Researcher: The target is a DUF7661 domain-containing protein: MRFDIYRRLQLDIEREAGQWAVYQSVAGKRVRAGEIVIPADVAEDELAAYLDDLYHEMARPGDSVTRVA

The starting nanobody, numbered sequentially along its chain, is: QVQLVESGGGLVQPGGSLRLSCAASGFLFKYFAMNWVRQPPGKGLEWVSGISIDGSITTYADSVEGRFTIIRDNDKKMVYLQMTSLKTEDTAVYYCAKDRSGGPEYNYDPRNLFSEGQGTQVTVSS

Structure prediction before any mutation:
């Protein structure tokens, strides 16, 4: 799954061994974003809302978190 | 929008007790660790206590350990601070704070905590 955060960054999120694994694309490379820990019981359909709550201080009026893949 | 509303402060004598409340809204409260921070008169923010997302882990600043208890209610989206054996040094404005970093763990550095409320004044005086 890929999420776009306020049109400023993208995160790839995958379910691995019962945990959420978060990756960031840097210069065409997939890099583990280990500083981002999503609680395992966050549902797939809650991920966009969770990310919005995580990054909300960076949001401008009209910004949103969207799933793009 | 994230909102945090603190209440329950007041004037109390040394040795007294107070219970602070924080009503949270506008975010997925059950997925964020919560904290209390305080600002004594003329000083910067000081971390007081933190609680994990399910309430299973609580931590306290050395100056309040054994006297204060942090509690959360995820169904009601509330955080509480039960304060006992209050001292004049506890005089401050108290703020409820959401962890900016996310995840199940709380953050000890006040600079990494989000607080938007007006706070609640606690005054401990003879």
């Amino acid at each position: 799954m890929r999420f776009d955060i306020y049109r400023r960054l993208q995160l790839d999120i995958e379910r691995e061994a019962g945990q959420w694994a978060v990756y960031q694309s840097v210069a065409g490379k997939r890099v583990r974003a280990g500083e981002i820990v999503i609680p395992a019981d966050v549902a797939e359909d809650e991920l966009a809302a969770y990310l919005d709550d995580l990054y909300h201080e960076m949001a401008r009026p009209g910004d949103s978190v969207t799933r793009v893949a | 929008q994230v909102q945090l509303v603190e209440s329950g402060g007041g004037l109390v004598q040394p040795g007294g007790s107070l219970r602070l409340s924080c009503a949270a809204s506008g975010f997925l409260f059950k997925y964020f660790a919560m904290n209390w921070v305080r600002q004594p008169p003329g000083k910067g923010l000081e971390w007081v206590s933190g609680i994990s997302i399910d309430g299973s882990i609580t931590t306290y600043a050395d100056s309040v350990e054994g006297r204060f208890t942090i509690i959360r209610d995820n169904d009601k989206k509330m955080v509480y601070l039960q304060m006992t054996s209050l001292k004049t040094e506890d005089t401050a404005v108290y703020y409820c704070a959401k962890d900016r970093s996310g995840g199940p763990e709380y953050n000890y550095d006040p600079r990494n905590l989000f607080s938007e409320g007006q706070g609640t004044q606690v005054t401990v005086s003879s």

Modeller: All structures and binding outcomes here are computed predictions, untested by experiment.

Researcher: Is a design with the binder mutations F27K and G103V a better binder than the start?

Modeller: No, it is predicted to be poorer, so the start remains the current lead. Binder F27 rests against target D53, while the G103 backbone hydrogen-bonds to target Y50 and the V37 backbone. Valine may crowd that close approach, but the variant cannot be placed reliably, and either mutation could be responsible.

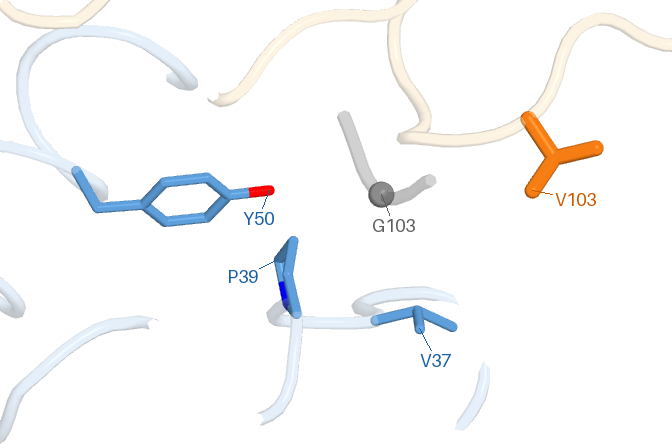
G103V overlaid on the earlier pose, with the old residue gray, the new one orange, and target V37, P39 and Y50 blue. Throughout, dashed lines are the polar contacts of just the one model drawn; the description keeps to bonds found in a majority of the models.

Researcher: Would you expect F32S with G103S to destabilise the complex?

Modeller: Yes, I expect it to. In the current lead, binder F32 lies against target Y50, D53 and L54. Serine offers much less nonpolar surface there, and at 103 it may restrict the backbone. The new binding geometry is uncertain, so both explanations are inferences.

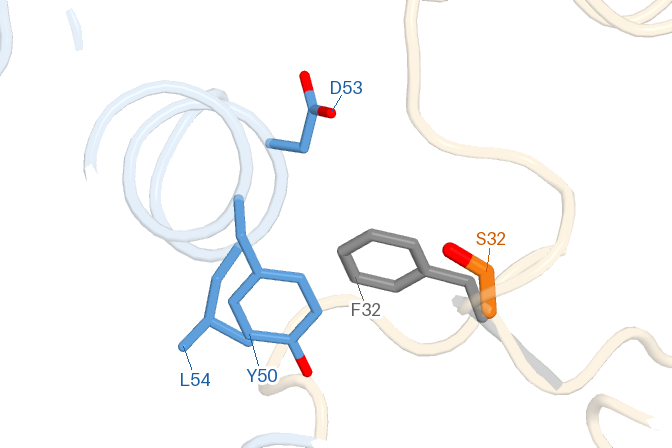
F32S overlaid on the earlier pose beside target Y50, D53 and L54.

Researcher: Is binding gained or reduced with P104T, Y106I and F114Y?

Modeller: Gained, in the prediction, and this design becomes the current lead. Binder P104 only grazes target V37, whereas T104 sits against P39. Y114 keeps the phenylalanine's contacts with target H56 and E57, adding a hydroxyl that may suit those polar neighbours. Neither residue at 106 makes steady contact. The threonine's packing could help, but no single mutation can take the credit.

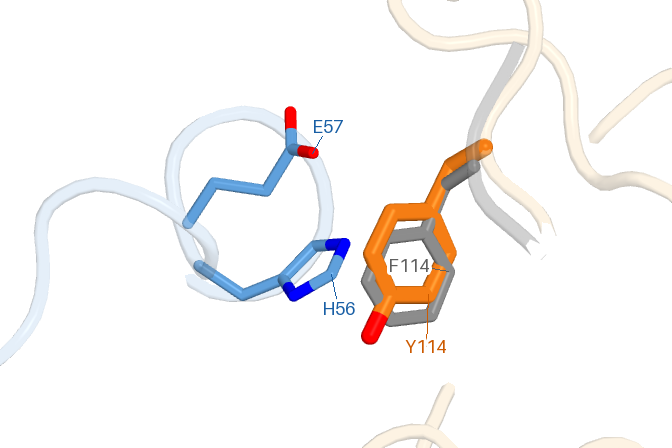
F114Y beside target H56 and E57.

Researcher: Does T104M retain, exceed or fall short of the current lead's binding?

Modeller: It is predicted to fall short, so T104 stays. Both side chains lean on target P39, so the contacts do not explain the difference. Possibly the longer, more flexible methionine costs more to hold still without finding another partner.

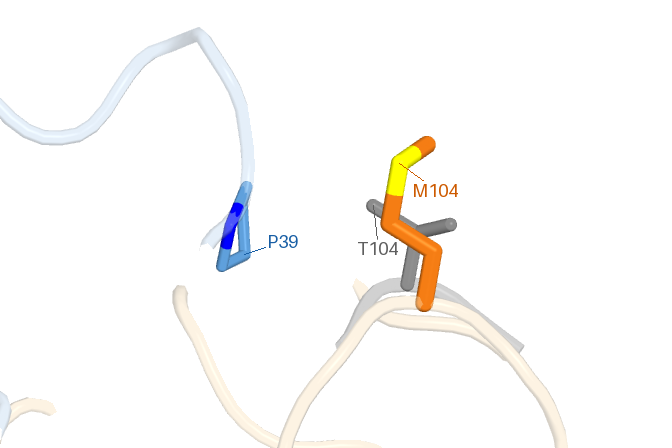
T104M beside target P39.

Researcher: Do K30M and F32M together make a better binder?

Modeller: No, the prediction is for a far poorer one, with no dependable placement on the target. Binder K30 only brushes target E46, though its charge may complement that acid. F32 spreads a rigid ring against target Y50, D53 and L54, which methionine may imitate poorly. The two effects cannot be separated.

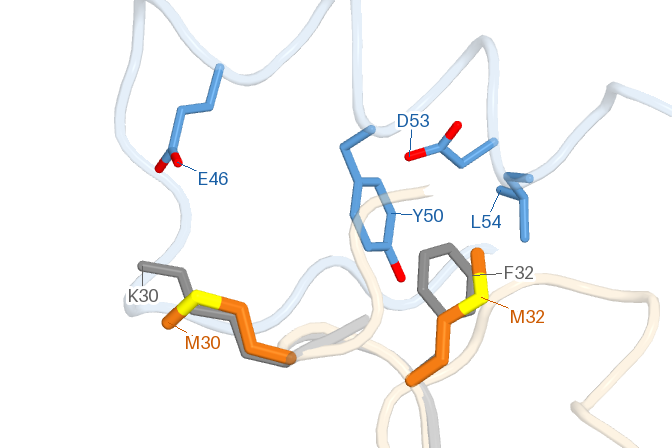
K30M and F32M overlaid on the earlier pose with target E46, Y50, D53 and L54.

Researcher: Would I53L with Y108R destabilise the complex?

Modeller: No, it is predicted to be stabilised, and both mutations are carried forward. Binder L53 meets target P39 as isoleucine does, and neither residue at 108 touches the target consistently. Leucine's different branching might fit the proline better, or arginine might favor this acidic site from a distance, but the contacts leave the cause open.

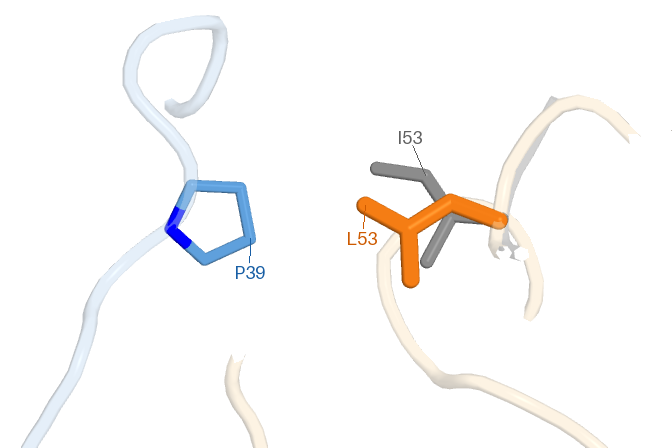
I53L beside target P39.

Researcher: Does S101L increase or reduce binding?

Modeller: It increases predicted binding, so L101 joins the current lead. Serine lightly touches target E35 and L54, while leucine only skims L54. Binder Y31 also loses its contact with target P39. A nonpolar neighbour may suit L54, though these contacts offer no clear reason for the gain.

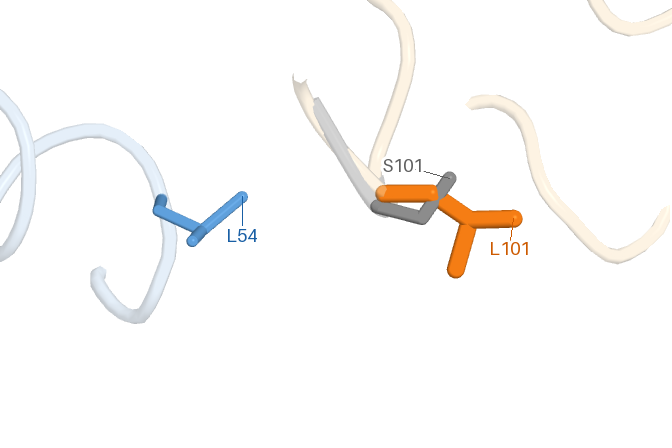
S101L beside target L54.

Researcher: Does Y114L match, exceed or fall short of the current lead?

Modeller: Its modelled binding falls short. Binder Y114 lies against target H56 and E57, but leucine hardly reaches E57 and loses H56. Binder R100 also stops packing against E57. I infer that the broad ring both covers this patch and helps seat the arginine.

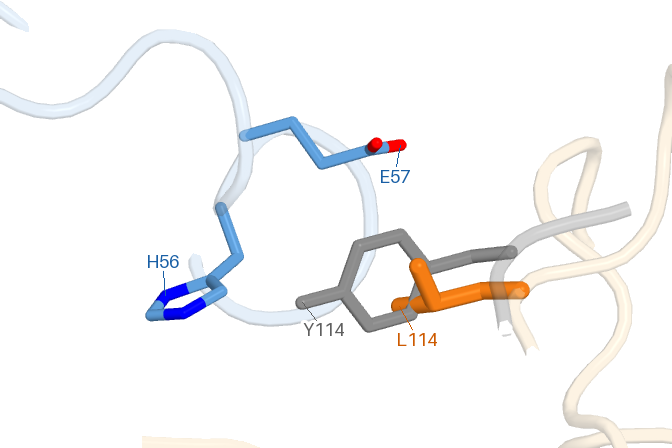
Y114L beside target H56 and E57.

Researcher: Is the L28T design a better binder?

Modeller: No, it is computed to be poorer. Binder L28 nestles against target A49 and Y50, and its backbone hydrogen-bonds to D53. Threonine keeps that bond and adds another to D53, but gives up the packing. Covering this nonpolar part of the helix appears to be worth more than the added polar contact.

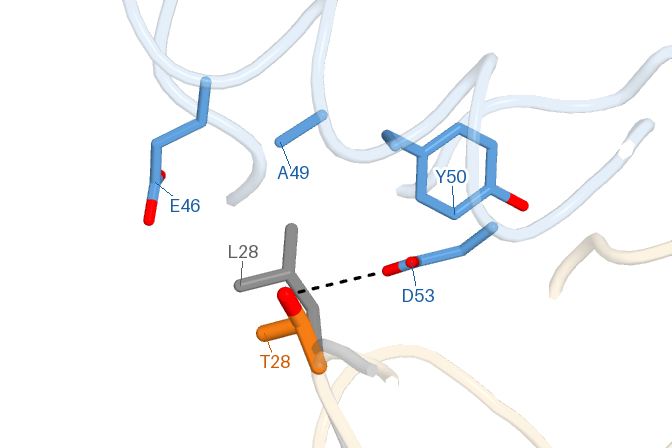
L28T among target E46, A49, Y50 and D53.

Researcher: Would you expect F27H with F32Y to destabilise the complex?

Modeller: Yes, I expect a large loss of stability. Both mutations put polar groups on rings that rest on the target, F27 against D53 and F32 against Y50, D53 and L54. Burying those groups without partners could be costly. However, the variant has no trustworthy bound arrangement, and neither mutation is isolated.

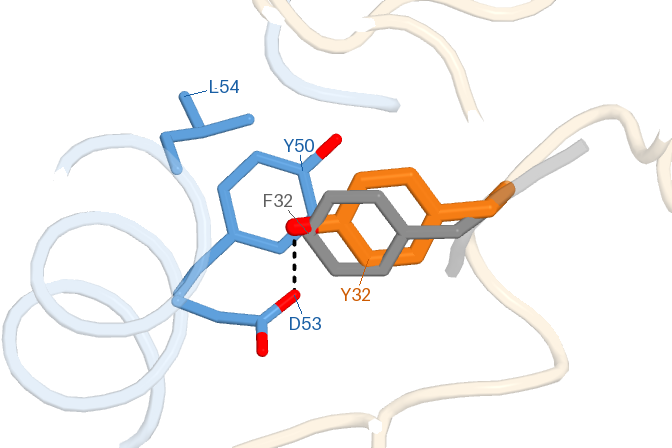
F32Y with target Y50, D53 and L54.

Researcher: Is binding gained or reduced with Y114H?

Modeller: Greatly reduced, according to the prediction. Histidine touches target E57 and hydrogen-bonds to it, but the tyrosine's contact with H56 disappears, as does binder R100's packing against E57. A smaller, more polar ring seems unable to do the same job, even with a new hydrogen bond.

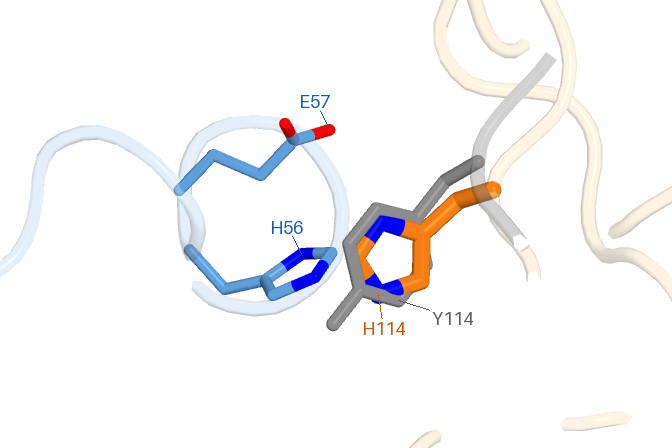
Y114H beside target H56 and E57.

Researcher: Does K98R retain, exceed or fall short of the current lead's binding?

Modeller: It is predicted to fall far short. Arginine keeps the lysine's hydrogen bond to the target D53 backbone and adds one to H56. Elsewhere, binder Y31 regains target P39, while binder F32 loses target L54. The bulkier charged group may disturb nearby packing, although the contacts hardly account for so large a drop.

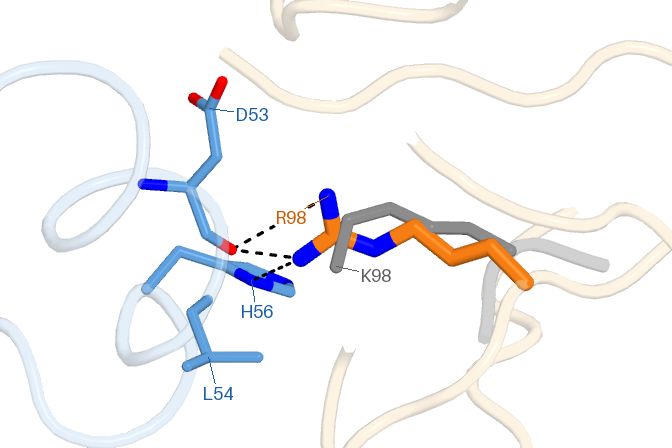
K98R with target D53, L54 and H56.

Researcher: Does A33V make a better binder?

Modeller: Yes, it is predicted to, and this design becomes the current lead. Neither alanine nor valine holds a contact with the target, so the interface gives no direct explanation. Valine might fill space within the nanobody and steady the loop carrying F32.

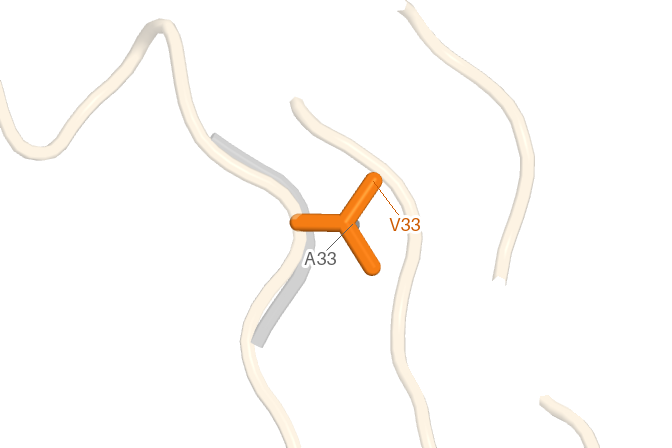
A33V in the binder, with no target residue close enough to be drawn.

Researcher: Would Y114I destabilise the complex?

Modeller: Yes, the modelled complex is less stable. Isoleucine still meets target E57, but it misses H56, and binder R100 no longer packs against E57. Leucine and histidine share those losses, which suggests that this position needs a ring large enough to span both target residues.

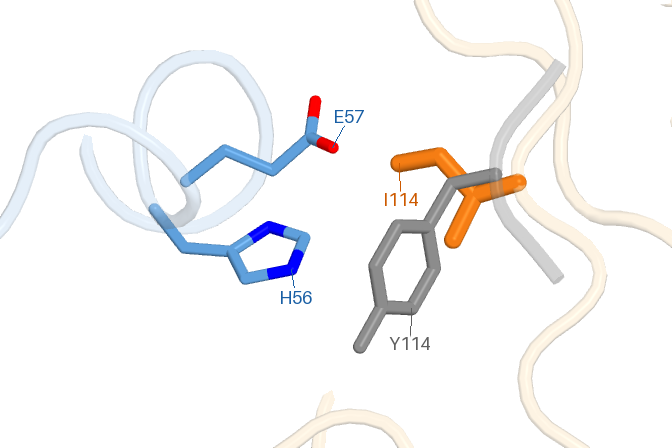
Y114I beside target H56 and E57.

Researcher: Does K98N increase or reduce binding?

Modeller: It sharply reduces predicted binding. Binder K98 hydrogen-bonds to the backbone of target D53, whereas the shorter, neutral asparagine makes no lasting contact. Taken with the arginine result, this suggests a need for both lysine's reach and its compact charged tip.

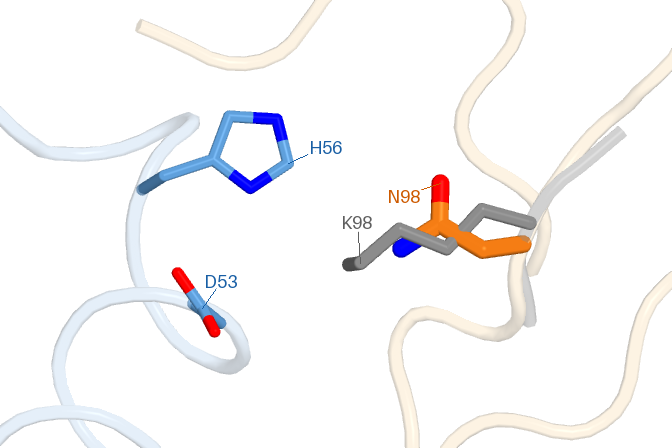
K98N with target D53 and H56.

Researcher: Does T104W match, exceed or fall short of the current lead?

Modeller: Its computed binding falls short. Tryptophan keeps the threonine's contact with target P39 and extends onto V37 and A40, so lost contacts are not the explanation. Since methionine also fares worse, a large side chain may be awkward to accommodate beside this target loop.

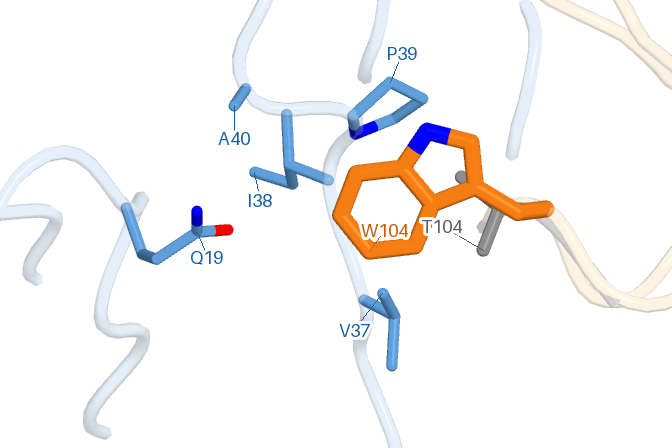
T104W with target Q19, V37, I38, P39 and A40.

Researcher: Is a design with L28I, Y31G and G103E a better binder?

Modeller: No, it is predicted to be far poorer, and its position on the target is unresolved. Binder Y31 lies against target D41, V42, E46 and Y50, hydrogen-bonding to E46 and the D41 backbone, and glycine removes that whole side chain. Isoleucine reshapes the residue facing target A49 and Y50, while glutamate adds bulk and charge where G103 approaches target V37. Any of these could contribute.

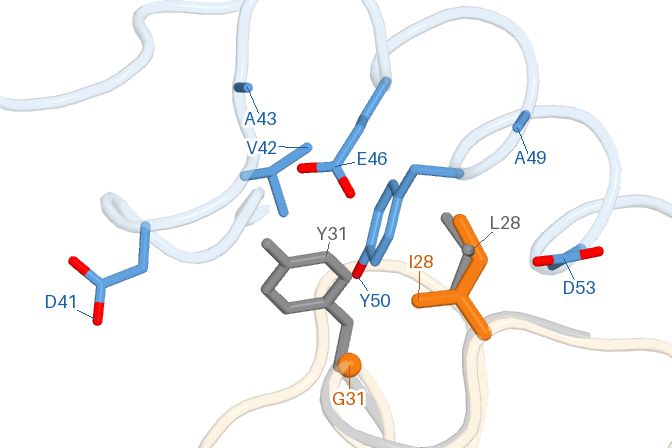
Y31G and L28I overlaid on the earlier pose near target D41, V42, E46, A49, Y50 and D53.

Researcher: Would you expect F32W to destabilise the complex?

Modeller: No, predicted stability stays about the same, and the current lead keeps F32. Tryptophan covers the same target residues, Y50, D53 and L54, and binder K98 gains packing against D53. The patch seems to accept a larger aromatic side chain without rewarding it.

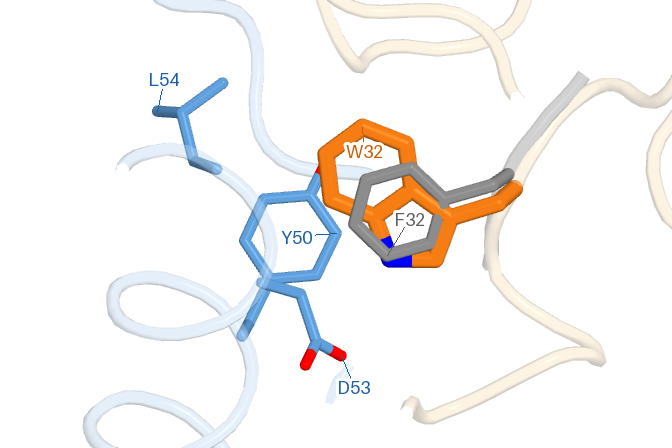
F32W beside target Y50, D53 and L54.

Researcher: Is binding gained or reduced when F32W is combined with L53D?

Modeller: Greatly reduced, in the prediction. Binder W32 still covers target Y50, D53 and L54. At binder position 53, however, leucine's contact with target P39 gives way to a negative charge near target D41. Since F32W alone is about neutral, L53D is the likely cause, probably through lost packing and charge repulsion.

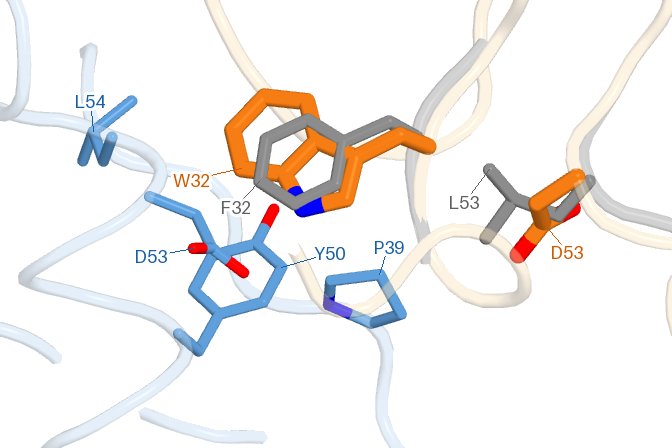
F32W and L53D with target P39, Y50, D53 and L54.

Researcher: Which design is best overall?

Modeller: The one carrying A33V, I53L, S101L, P104T, Y106I, Y108R and F114Y. It is predicted to bind far better than the start, and its interface is modelled with confidence. Its sequence is: QVQLVESGGGLVQPGGSLRLSCAASGFLFKYFVMNWVRQPPGKGLEWVSGISLDGSITTYADSVEGRFTIIRDNDKKMVYLQMTSLKTEDTAVYYCAKDRLGGTEINRDPRNLYSEGQGTQVTVSS

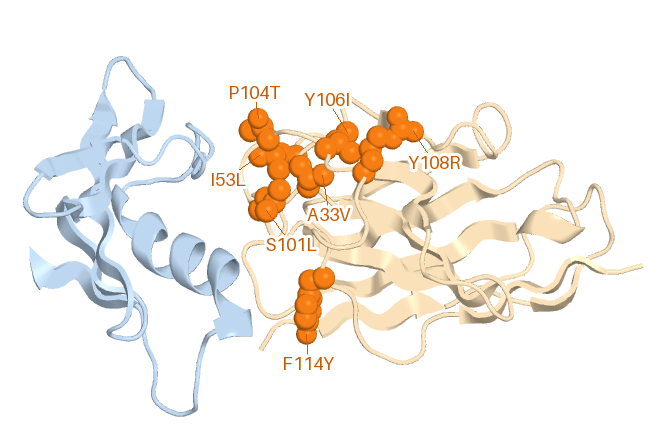
The final complex, with the target pale blue, the binder pale orange, and side chains that differ from the start as orange spheres.

Researcher: What does this target want from a binder?

Modeller: Along the target's helical surface, the predictions favor nonpolar packing. That means binder L28 against A49 and Y50, and phenylalanine or tryptophan at 32 against Y50, D53 and L54. Binder F27 also rests on target D53, though its own contribution is not isolated. Lysine is preferred at 98, where it bonds to the D53 backbone. At 114, a broad ring such as tyrosine spans target H56 and E57, alongside binder V2 on H56 and a salt bridge from binder R100 to E57.

Along the target's loop, they favor a nonpolar residue such as leucine at binder 53 and a compact threonine at 104, both against P39. Binder Y31 bridges loop and helix, and G103 bonds through its backbone to target V37 and Y50. Both look worth keeping, although they change only alongside other mutations. V33 and L101 improve predicted binding with little or no direct contact.

The predictions disfavor an acid near target D41, threonine at binder 28, arginine or asparagine at 98, bulky residues at 104, and aliphatic residues or histidine at 114. At 28, 98 and 114 alike, designs that gain a hydrogen bond while losing existing packing are predicted to bind less well.